Fitting an antibody to holo-[acyl-carrier-protein] synthase

How does a binder cover a surface that is both oily and charged? This mostly helical site on holo-[acyl-carrier-protein] synthase from Betaproteobacteria mixes aliphatic and aromatic side chains with arginine and lysine. Nonpolar groups benefit from leaving water, while burying a charge without a partner is costly.

Target sequence: MIFGIGIDLLDLERIERLHQKYGERFERHVLTREEMSQYHSIVRKTHYLATRFSGKEAISKALGAGLRSPVTLHSISIISNEVGKPVLFFDSKLQDYLDARHVTGVFVSFSHEGSLLSSYALAERDQVR

Starting antibody Fv: VH: QVQLQESGPGLVKPSETLSLTCTVSGFSVSSYNNHWVRQAPGKGLEWLGVIGISGFTVYNTPFTSRLTISVDTSKNQFSLKLSSVTAADTAVYYCAREDDDAFGHWGQGTLVTVSS VL: EIVLTQSPDFQSVTPKEKVTITCRASQSVSNYLHWYQQKPDQSPKLLIKHASTLQSGIPSRFSGSGSGTDFTLTINSLEAEDAATYYCQQSQSNPDTFGQGTKLEIK

Structure prediction before any mutation:
Amino acid sequence: MIFGIGIDLLDLERIERLHQKYGERFERHVLTREEMSQYHSIVRKTHYLATRFSGKEAISKALGAGLRSPVTLHSISIISNEVGKPVLFFDSKLQDYLDARHVTGVFVSFSHEGSLLSSYALAERDQVR
Amino acid sequence: QVQLQESGPGLVKPSETLSLTCTVSGFSVSSYNNHWVRQAPGKGLEWLGVIGISGFTVYNTPFTSRLTISVDTSKNQFSLKLSSVTAADTAVYYCAREDDDAFGHWGQGTLVTVSS
Amino acid sequence: EIVLTQSPDFQSVTPKEKVTITCRASQSVSNYLHWYQQKPDQSPKLLIKHASTLQSGIPSRFSGSGSGTDFTLTINSLEAEDAATYYCQQSQSNPDTFGQGTKLEIK
């Protein structure tokens, strides 16, 4: 059963400029510790930052909360697995929040054309009413 | 139409906290980088800091210990708090929206005087 | 921190004359240099973005040029309403910085 969906549209050039101007300070704003570990080996750094920011925005909309505690940029990690598929991890507070709402799955997908990035998130819940 | 408007007390006592709010219209406060800039009487412009995407903030170095910039998306506002003020903090305070790296839209400015 | 130095600090000018204001950066700002006009008791107004891009609603007598460290704002036929203080500002590097200003007055 669908709990919610969320969409976010982002101009990659805005992320590029923020990254160029503010560097590591912007990286730490967007990325969790776990994402930062993967980030060190990423070639397309602006794209990684943009997908993590926009993906987390889309997730926050799918959960109906927006980016405010316990749904934050740092409570959600989006990690690429060995075939490049995004896999989501949540801190304990956010996991408790999801459990209380019977959210059993959260998924994200990305598409881009030119400088525009689109992010889509879907949240599932169990059959309990 | 894009507008920004500063509001807050015009007089603040030394050692207290200066608090200002910028109310914006014609755009969502969360969709742009928004800045605070001040100008002491008869002096030039001084950049204070920025708040942008998801509450990302950067403060000019002299202010990092005293300055807080925040956003309230539900009210379409962003705010400035400057603690432990002195006479040196007397200035006209402007809020501004960033448009392609430049300050394309400004509030009218509000004079804040720090005096006993 | 990038220091912007404007020249001159002050200039008294006759209407219809050409005015040139320079801005020199202590290190390269590429084309991330912007020009503002501020009249007494008013907010700054953006004139030129990215060294040379004239903003909508700004008279064509205003132009900008330069890149890297040396930039110029030109007013090709000064009018009385151009009496103001002019600032350059760089956005290449944190923190954002402004030049000290150039005040233009009408003779």
């Amino acid at each position: 059963m669908i709990f919610g969906i969320g969409i976010d549209l982002l101009d990659l050039e805005r992320i590029e400029r923020l990254h160029q101007k503010y560097g590591e300070r912007f990286e730490r704003h967007v990325l969790t510790r776990e994402e930062m570990s993967q980030y060190h080996s990423i070639v397309r750094k602006t794209h990684y930052l943009a997908t993590r920011f926009s993906g987390k925005e889309a997730i926050s909309k799918a959960l109906g909360a927006g980016l405010r505690s316990p749904v934050t940029l740092h409570s959600i990690s989006i990690i690429s697995n060995e075939v490049g598929k995004p896999v989501l991890f949540f801190d304990s507070k956010l996991q408790d929040y999801l459990d209380a709402r019977h959210v059993t799955g959260v998924f994200v997908s990305f598409s881009h054309e030119g400088s525009l990035l689109s992010s889509y998130a879907l949240a599932e819940r169990d059959q309990v009413r | 139409q894009v507008q920004l408007q500063e509001s807050g007390p015009g007089l603040v006592k030394p050692s207290e906290t200066l608090s200002l709010t910028c109310t914006v219209s014609g755009f969502s406060v969360s969709s742009y980088n928004n800045h605070w800039v001040r100008q002491a009487p008869g002096k030039g412009l001084e950049w204070l800091g920025v708040i942008g995407i998801s509450g990302f903030t950067v403060y000019n170095t002299p202010f990092t210990s005293r300055l807080t910039i925040s956003v309230d998306t539900s009210k379409n506002q962003f705010s400035l708090k400057l603690s432990s003020v002195t006479a040196a903090d007397t200035a006209v305070y402007y809020c501004a929206r960033e448009d392609d790296d430049a300050f394309g839209h400004w509030g009218q400015g509000t004079l804040v005087t720090v005096s006993s | 921190e990038i220091v912007l130095t404007q020249s001159p600090d002050f200039q008294s000018v006759t209407p219809k004359e050409k005015v040139t204001i320079t801005c020199r950066a202590s290190q390269s700002v590429s084309n991330y240099l912007h020009w503002y006009q501020q009249k007494p008791d008013q907010s700054p107004k953006l004139l030129i973005k990215h060294a040379s891009t004239l903003q909508s609603g700004i008279p064509s007598r205003f132009s900008g040029s330069g890149s890297g460290t040396d930039f110029t704002l030109t007013i090709n036929s000064l009018e009385a309403e151009d009496a103001a203080t002019y600032y350059c500002q760089q956005s290449q590097s944190n923190p954002d910085t402004f030049g000290q200003g150039t005040k233009l007055e009408i003779k």

Every structure and binding effect described here is computed, and none is measured. Antibody residues are labelled heavy or light and numbered sequentially along each chain. Each trial modifies the running best, initially the starting design.

Heavy Phe56, in CDR-H2, lies against target Leu18, Tyr22, Arg25, Phe26 and His29, with a backbone hydrogen bond to His29. If heavy Phe56Arg goes into the binder, is the complex more or less stable?

It is predicted to be far less stable, and no reliable bound structure emerges. Putting a charge among nonpolar residues, beside target Arg25, is probably costly.

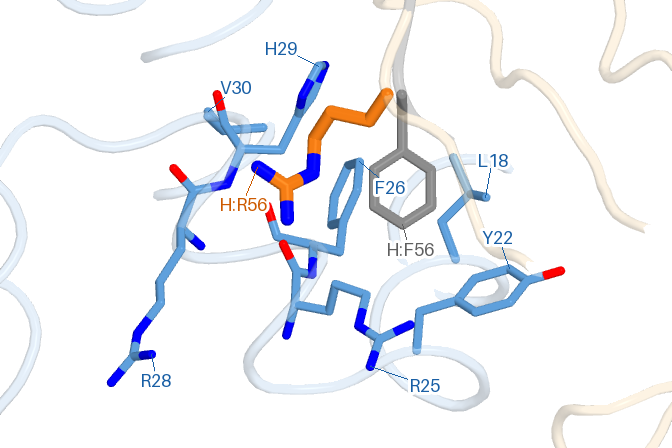
Heavy Phe56Arg is overlaid on the earlier pose, with the old side chain gray, the new one orange and target residues including Tyr22, Arg25 and Phe26 blue. The close-ups each come from a single predicted structure, whose polar contacts are dashed; the description keeps to bonds found in a majority of the models.

Heavy Asn33 grazes target Leu18, part of the patch under heavy Phe56. Are heavy Asn33His and Phe56Leu together likely to strengthen binding?

No, they are predicted to weaken it greatly, leaving the antibody's placement uncertain. Leucine is nonpolar but may lack the ring's reach, though the histidine could also be responsible.

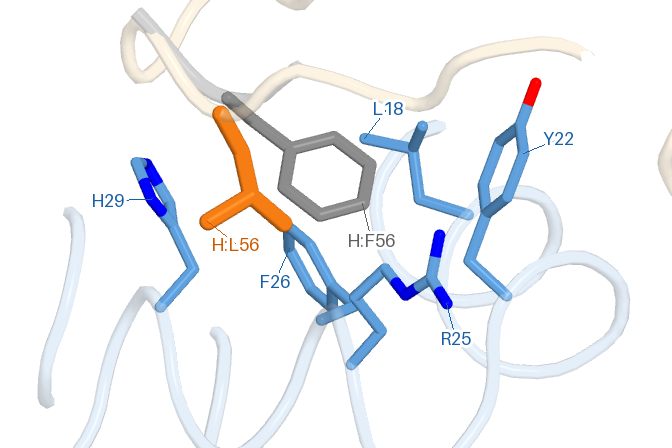
Heavy Phe56Leu is overlaid on the earlier pose near target Leu18, Tyr22 and Phe26.

Heavy Ile53 nestles against target Leu18, Phe26 and Phe53. It and light Ser91 form backbone hydrogen bonds with target His29 and Arg17, respectively. Is heavy Ile53Pro with light Ser91Asp harmful or helpful to the complex?

The pair is computed to be very harmful, with no dependable pose. Proline restricts the backbone and might distort CDR-H2, but its effect is not separated from the aspartate's.

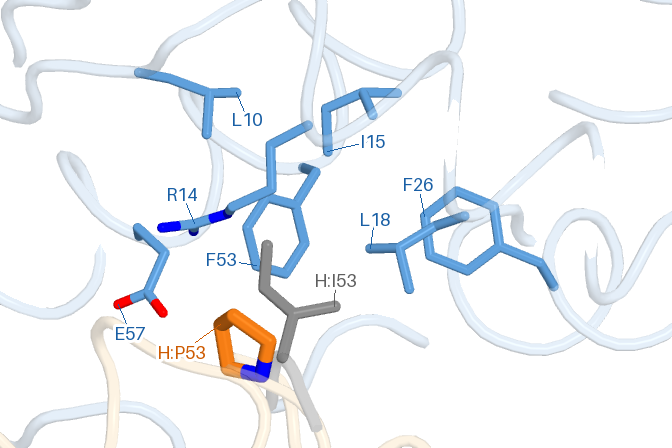
Heavy Ile53Pro is shown with target Leu18, Phe26 and Phe53.

Light Asn94, in CDR-L3, rests on target Tyr22, while heavy Asn33 skims target Leu18. Does a variant with heavy Asn33Ser and light Asn94Asp outperform the running best at binding?

No, it is predicted to underperform badly. No trustworthy contacts are available to explain why, though a carboxylate may be poorly solvated against the tyrosine ring.

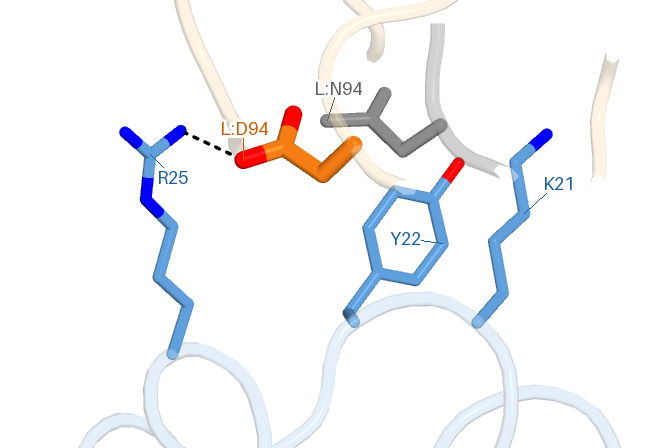
Light Asn94Asp appears with target Lys21, Tyr22 and Arg25.

Heavy Val58 touches target Tyr22, and light Asp96 forms a salt bridge with target Lys21. With heavy Val58Leu and light Asp96Asn, is the complex more or less stable?

The modelled complex is much less stable, and its geometry is unresolved. Asparagine cannot supply the salt bridge's negative charge, a plausible cause, although the larger leucine may contribute.

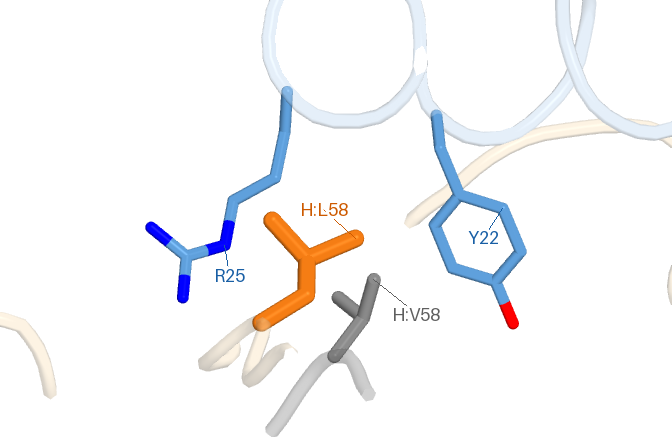
Heavy Val58Leu is drawn beside target Tyr22 and Arg25.

Light Tyr32, in CDR-L1, leans on target Arg17, while light Asp96 pairs with target Lys21. Are light Tyr32Gly and Asp96Ser likely to strengthen binding?

No, predicted binding falls steeply, without a credible pose. An aromatic surface and a charge disappear together, and either loss could matter.

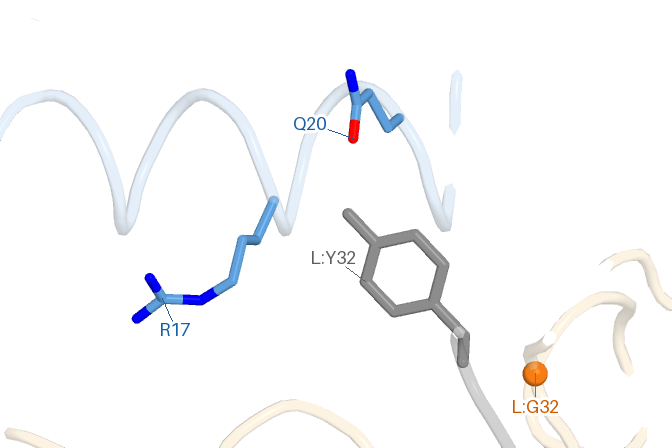
Light Tyr32Gly is shown with target Arg17 and Gln20.

Light Ser91 has a backbone hydrogen bond to target Arg17, and light Gln92 brushes target Arg17 and Lys21. Is light Ser91Asp with Gln92Arg harmful or helpful?

It is predicted to be very harmful, and the bound arrangement is too uncertain to show why. The aspartate may be buried unpaired, or this basic stretch of target may repel the arginine.

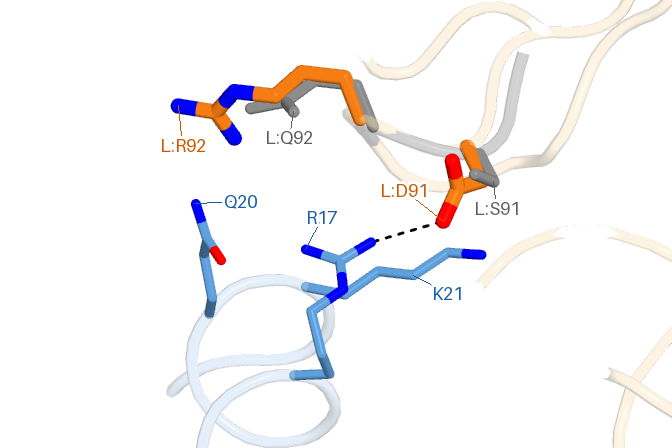
Light Ser91Asp and Gln92Arg appear with target Arg17, Gln20 and Lys21.

Heavy Ile53 meets the hydrophobic cluster of target Leu18, Phe26 and Phe53. Does the heavy Ile53Leu variant outperform the running best?

Yes, it is predicted to bind better and becomes the running best. Leucine keeps those partners and the backbone hydrogen bond to target His29, so the contacts alone do not explain the gain. Moving the branch farther from the backbone may ease the fit.

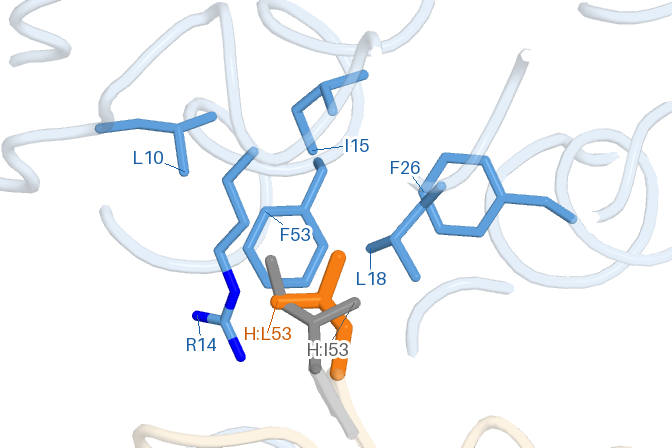
Heavy Ile53Leu is drawn among target Ile15, Leu18, Phe26 and Phe53.

Light Asn94 sits against target Tyr22. Does light Asn94Leu make the complex more or less stable?

It is computed to be far less stable, with no settled pose. The position may need a polar group, or lack room for leucine's methyls.

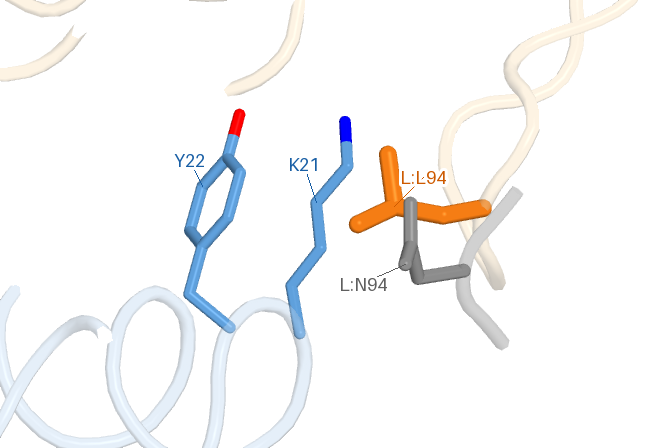
Light Asn94Leu is shown beside target Lys21 and Tyr22.

Heavy Ser54 touches target Phe53 and has a backbone hydrogen bond to target His29, while light Asn94 meets target Tyr22. Are heavy Ser54Ala and light Asn94Ser likely to strengthen binding?

Yes, predicted binding improves, and both mutations carry forward. Their contacts are unchanged. Alanine may suit the phenyl ring better than a hydroxyl does, and serine stays small, polar and neutral, but neither can be credited alone.

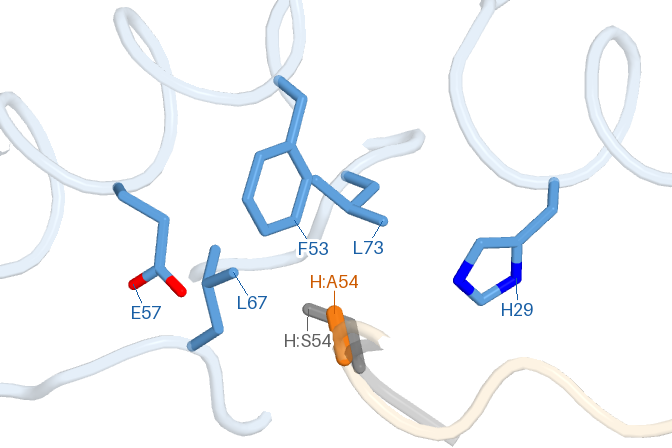
Heavy Ser54Ala appears with target His29, Phe53 and Glu57.

Heavy Val50 contacts target Tyr22, within the patch that heavy Phe56 covers. Is heavy Val50Ile with Phe56Gln harmful or helpful?

The pair is expected to be very harmful and yields no reliable structure. An amide is probably a poor match for this oily patch, and isoleucine might add crowding.

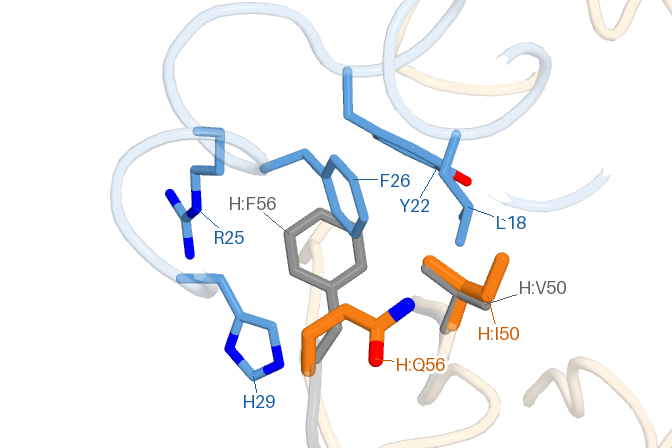
Heavy Phe56Gln and Val50Ile are overlaid on the earlier pose near target Leu18, Tyr22 and Phe26.

Heavy Gly52 makes no consistent target contact, and light Gln92 only grazes target Lys21. Does heavy Gly52Ala with light Gln92Lys outperform the running best?

Yes, its predicted binding is better, and both mutations are kept. Alanine reaches target Leu18, while the lysine remains peripheral. Heavy Leu53 gains target Ile15 but loses its hydrogen bond to target His29, heavy Val58 gains target Arg25, and heavy Asp101 loses its salt bridge to target Arg17. The added packing plausibly outweighs these losses, though each mutation's share is unknown.

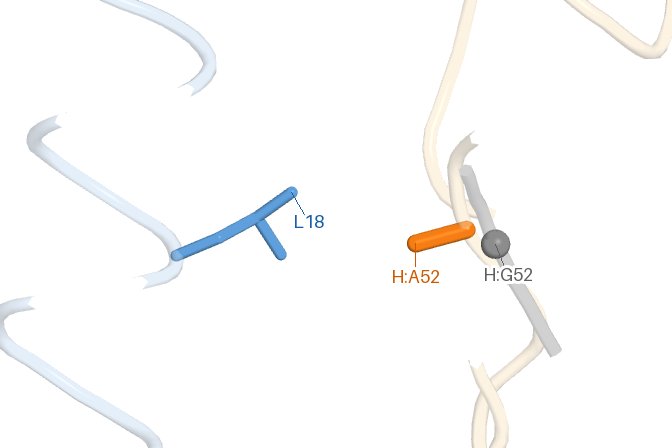
Heavy Gly52Ala is drawn with target Leu18.

Heavy Phe56 still spans target Leu18, Tyr22, Arg25, Phe26 and His29. With heavy Phe56Thr, is the complex more or less stable?

It is modelled as far less stable. Threonine touches target Arg25, Phe26 and His29 but appears too short for Leu18 and Tyr22. Heavy Ala52 also loses Leu18, and heavy positions 54 and 56 lose their backbone hydrogen bonds to His29.

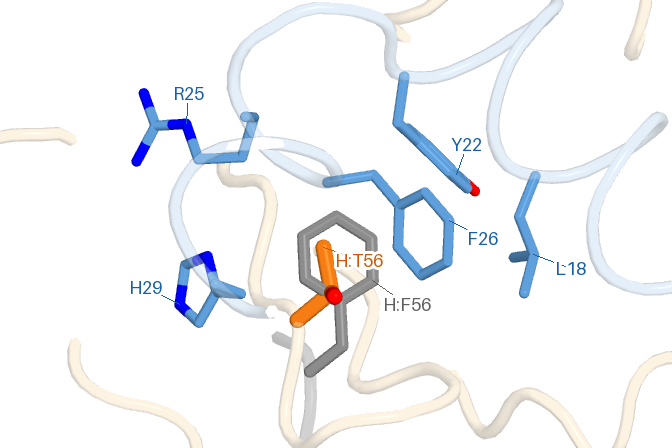
Heavy Phe56Thr is shown with target Leu18, Tyr22, Phe26 and His29.

Heavy Tyr32 skims target Arg14, and heavy Val58 rests on target Tyr22 and Arg25. Are heavy Tyr32Phe and Val58Leu likely to strengthen binding?

No, they are predicted to weaken it. Both positions keep their partners and heavy Leu53 gains target Leu10, but heavy Phe56 loses target Leu18. The larger leucine may nudge that ring aside, though the missing hydroxyl could also matter.

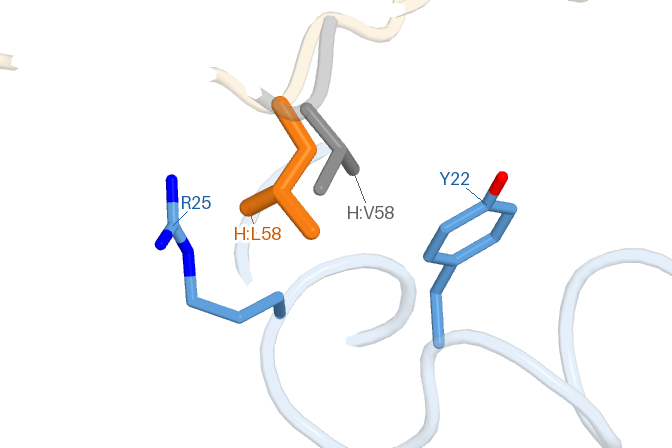
Heavy Val58Leu appears beside target Tyr22 and Arg25.

Heavy Ser30, in CDR-H1, has a backbone hydrogen bond to target Arg14, and heavy Phe56 covers the patch around target Phe26. Is heavy Ser30Trp with Phe56His harmful or helpful?

It is computed to be very harmful, leaving the pose in doubt. Histidine is aromatic but perhaps too polar here, and the bulky tryptophan may also interfere.

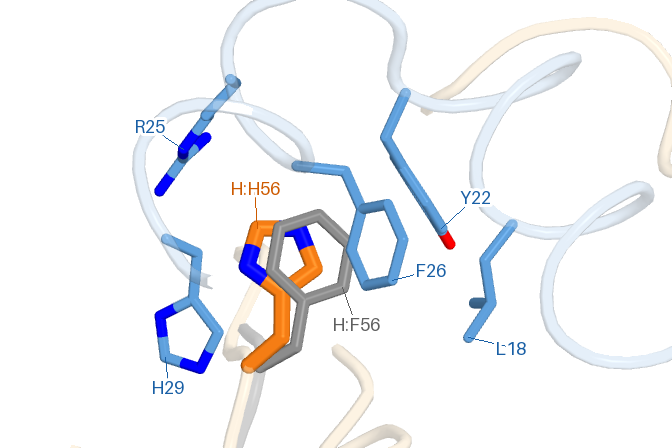
Heavy Phe56His is drawn with target Leu18, Tyr22 and Phe26.

Heavy Ala54 meets target Phe53 and His29, while light Ser91 now brushes target Lys21. Does heavy Ala54Asp with light Ser91Tyr outperform the running best?

No, it is predicted to underperform greatly. Aspartate keeps the old contacts and adds target Leu67 and Leu73, and new hydrogen bonds appear elsewhere, but its carboxylate lies near target Glu57. Repulsion likely outweighs those gains, although the tyrosine, scarcely touching the target, cannot be excluded.

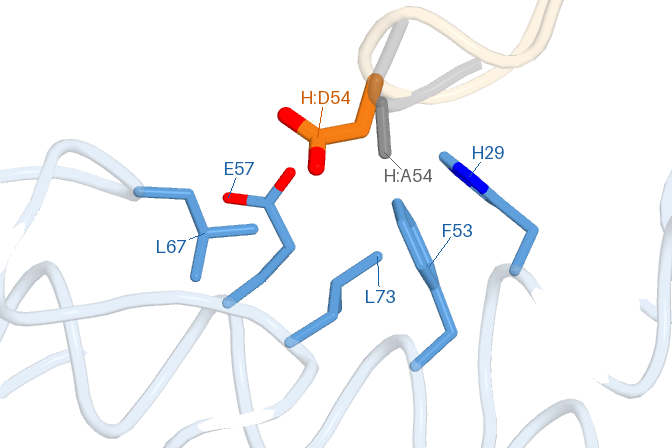
Heavy Ala54Asp is shown with target Phe53, Glu57, Leu67 and Leu73.

Heavy Phe56 lays its ring across target Leu18, Tyr22, Arg25, Phe26 and His29. Does heavy Phe56Met make the complex more or less stable?

It is predicted to be about equally stable, and the running best keeps phenylalanine. Methionine loses Leu18 and the backbone hydrogen bond to His29 but retains the other packing, while neighbouring contacts shift. A long, flexible, nonpolar chain can apparently stand in for the ring.

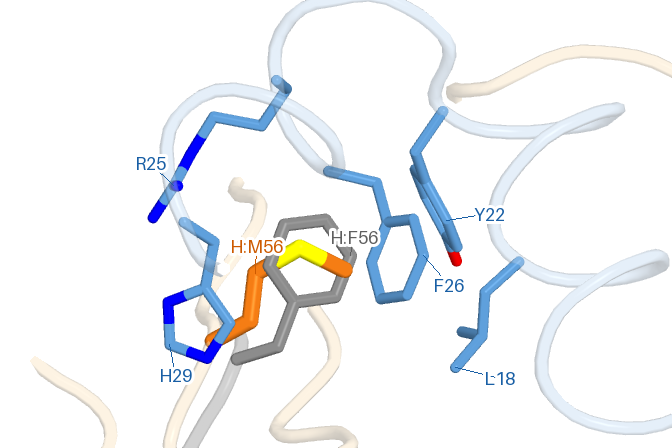
Heavy Phe56Met appears with target Tyr22, Arg25, Phe26 and His29.

The overall best carries heavy Gly52Ala, Ile53Leu and Ser54Ala with light Gln92Lys and Asn94Ser, and is predicted to bind far better than the start, with a confidently modelled interface.

Final antibody Fv: VH: QVQLQESGPGLVKPSETLSLTCTVSGFSVSSYNNHWVRQAPGKGLEWLGVIALAGFTVYNTPFTSRLTISVDTSKNQFSLKLSSVTAADTAVYYCAREDDDAFGHWGQGTLVTVSS VL: EIVLTQSPDFQSVTPKEKVTITCRASQSVSNYLHWYQQKPDQSPKLLIKHASTLQSGIPSRFSGSGSGTDFTLTINSLEAEDAATYYCQQSKSSPDTFGQGTKLEIK

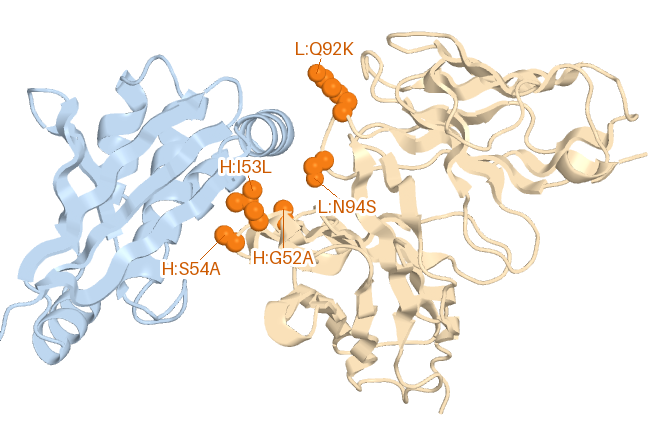
The final complex shows the target in pale blue, the binder in pale orange and the mutated side chains as orange spheres.

The predictions favor a nonpolar CDR-H2 carrying the interface. That means phenylalanine or methionine at heavy 56, leucine at heavy 53 against target Leu18, Phe26 and Phe53, and, judging from paired mutations, alanines at heavy 52 and 54 and valine at heavy 58. They also favor a small, neutral, polar residue at light 94 beside target Tyr22, and keeping light Asp96 paired with target Lys21. They disfavor short, polar or charged residues at heavy 56 and leucine at light 94 and, less certainly, proline at heavy 53, aspartate at light 91 and negative charge near target Glu57.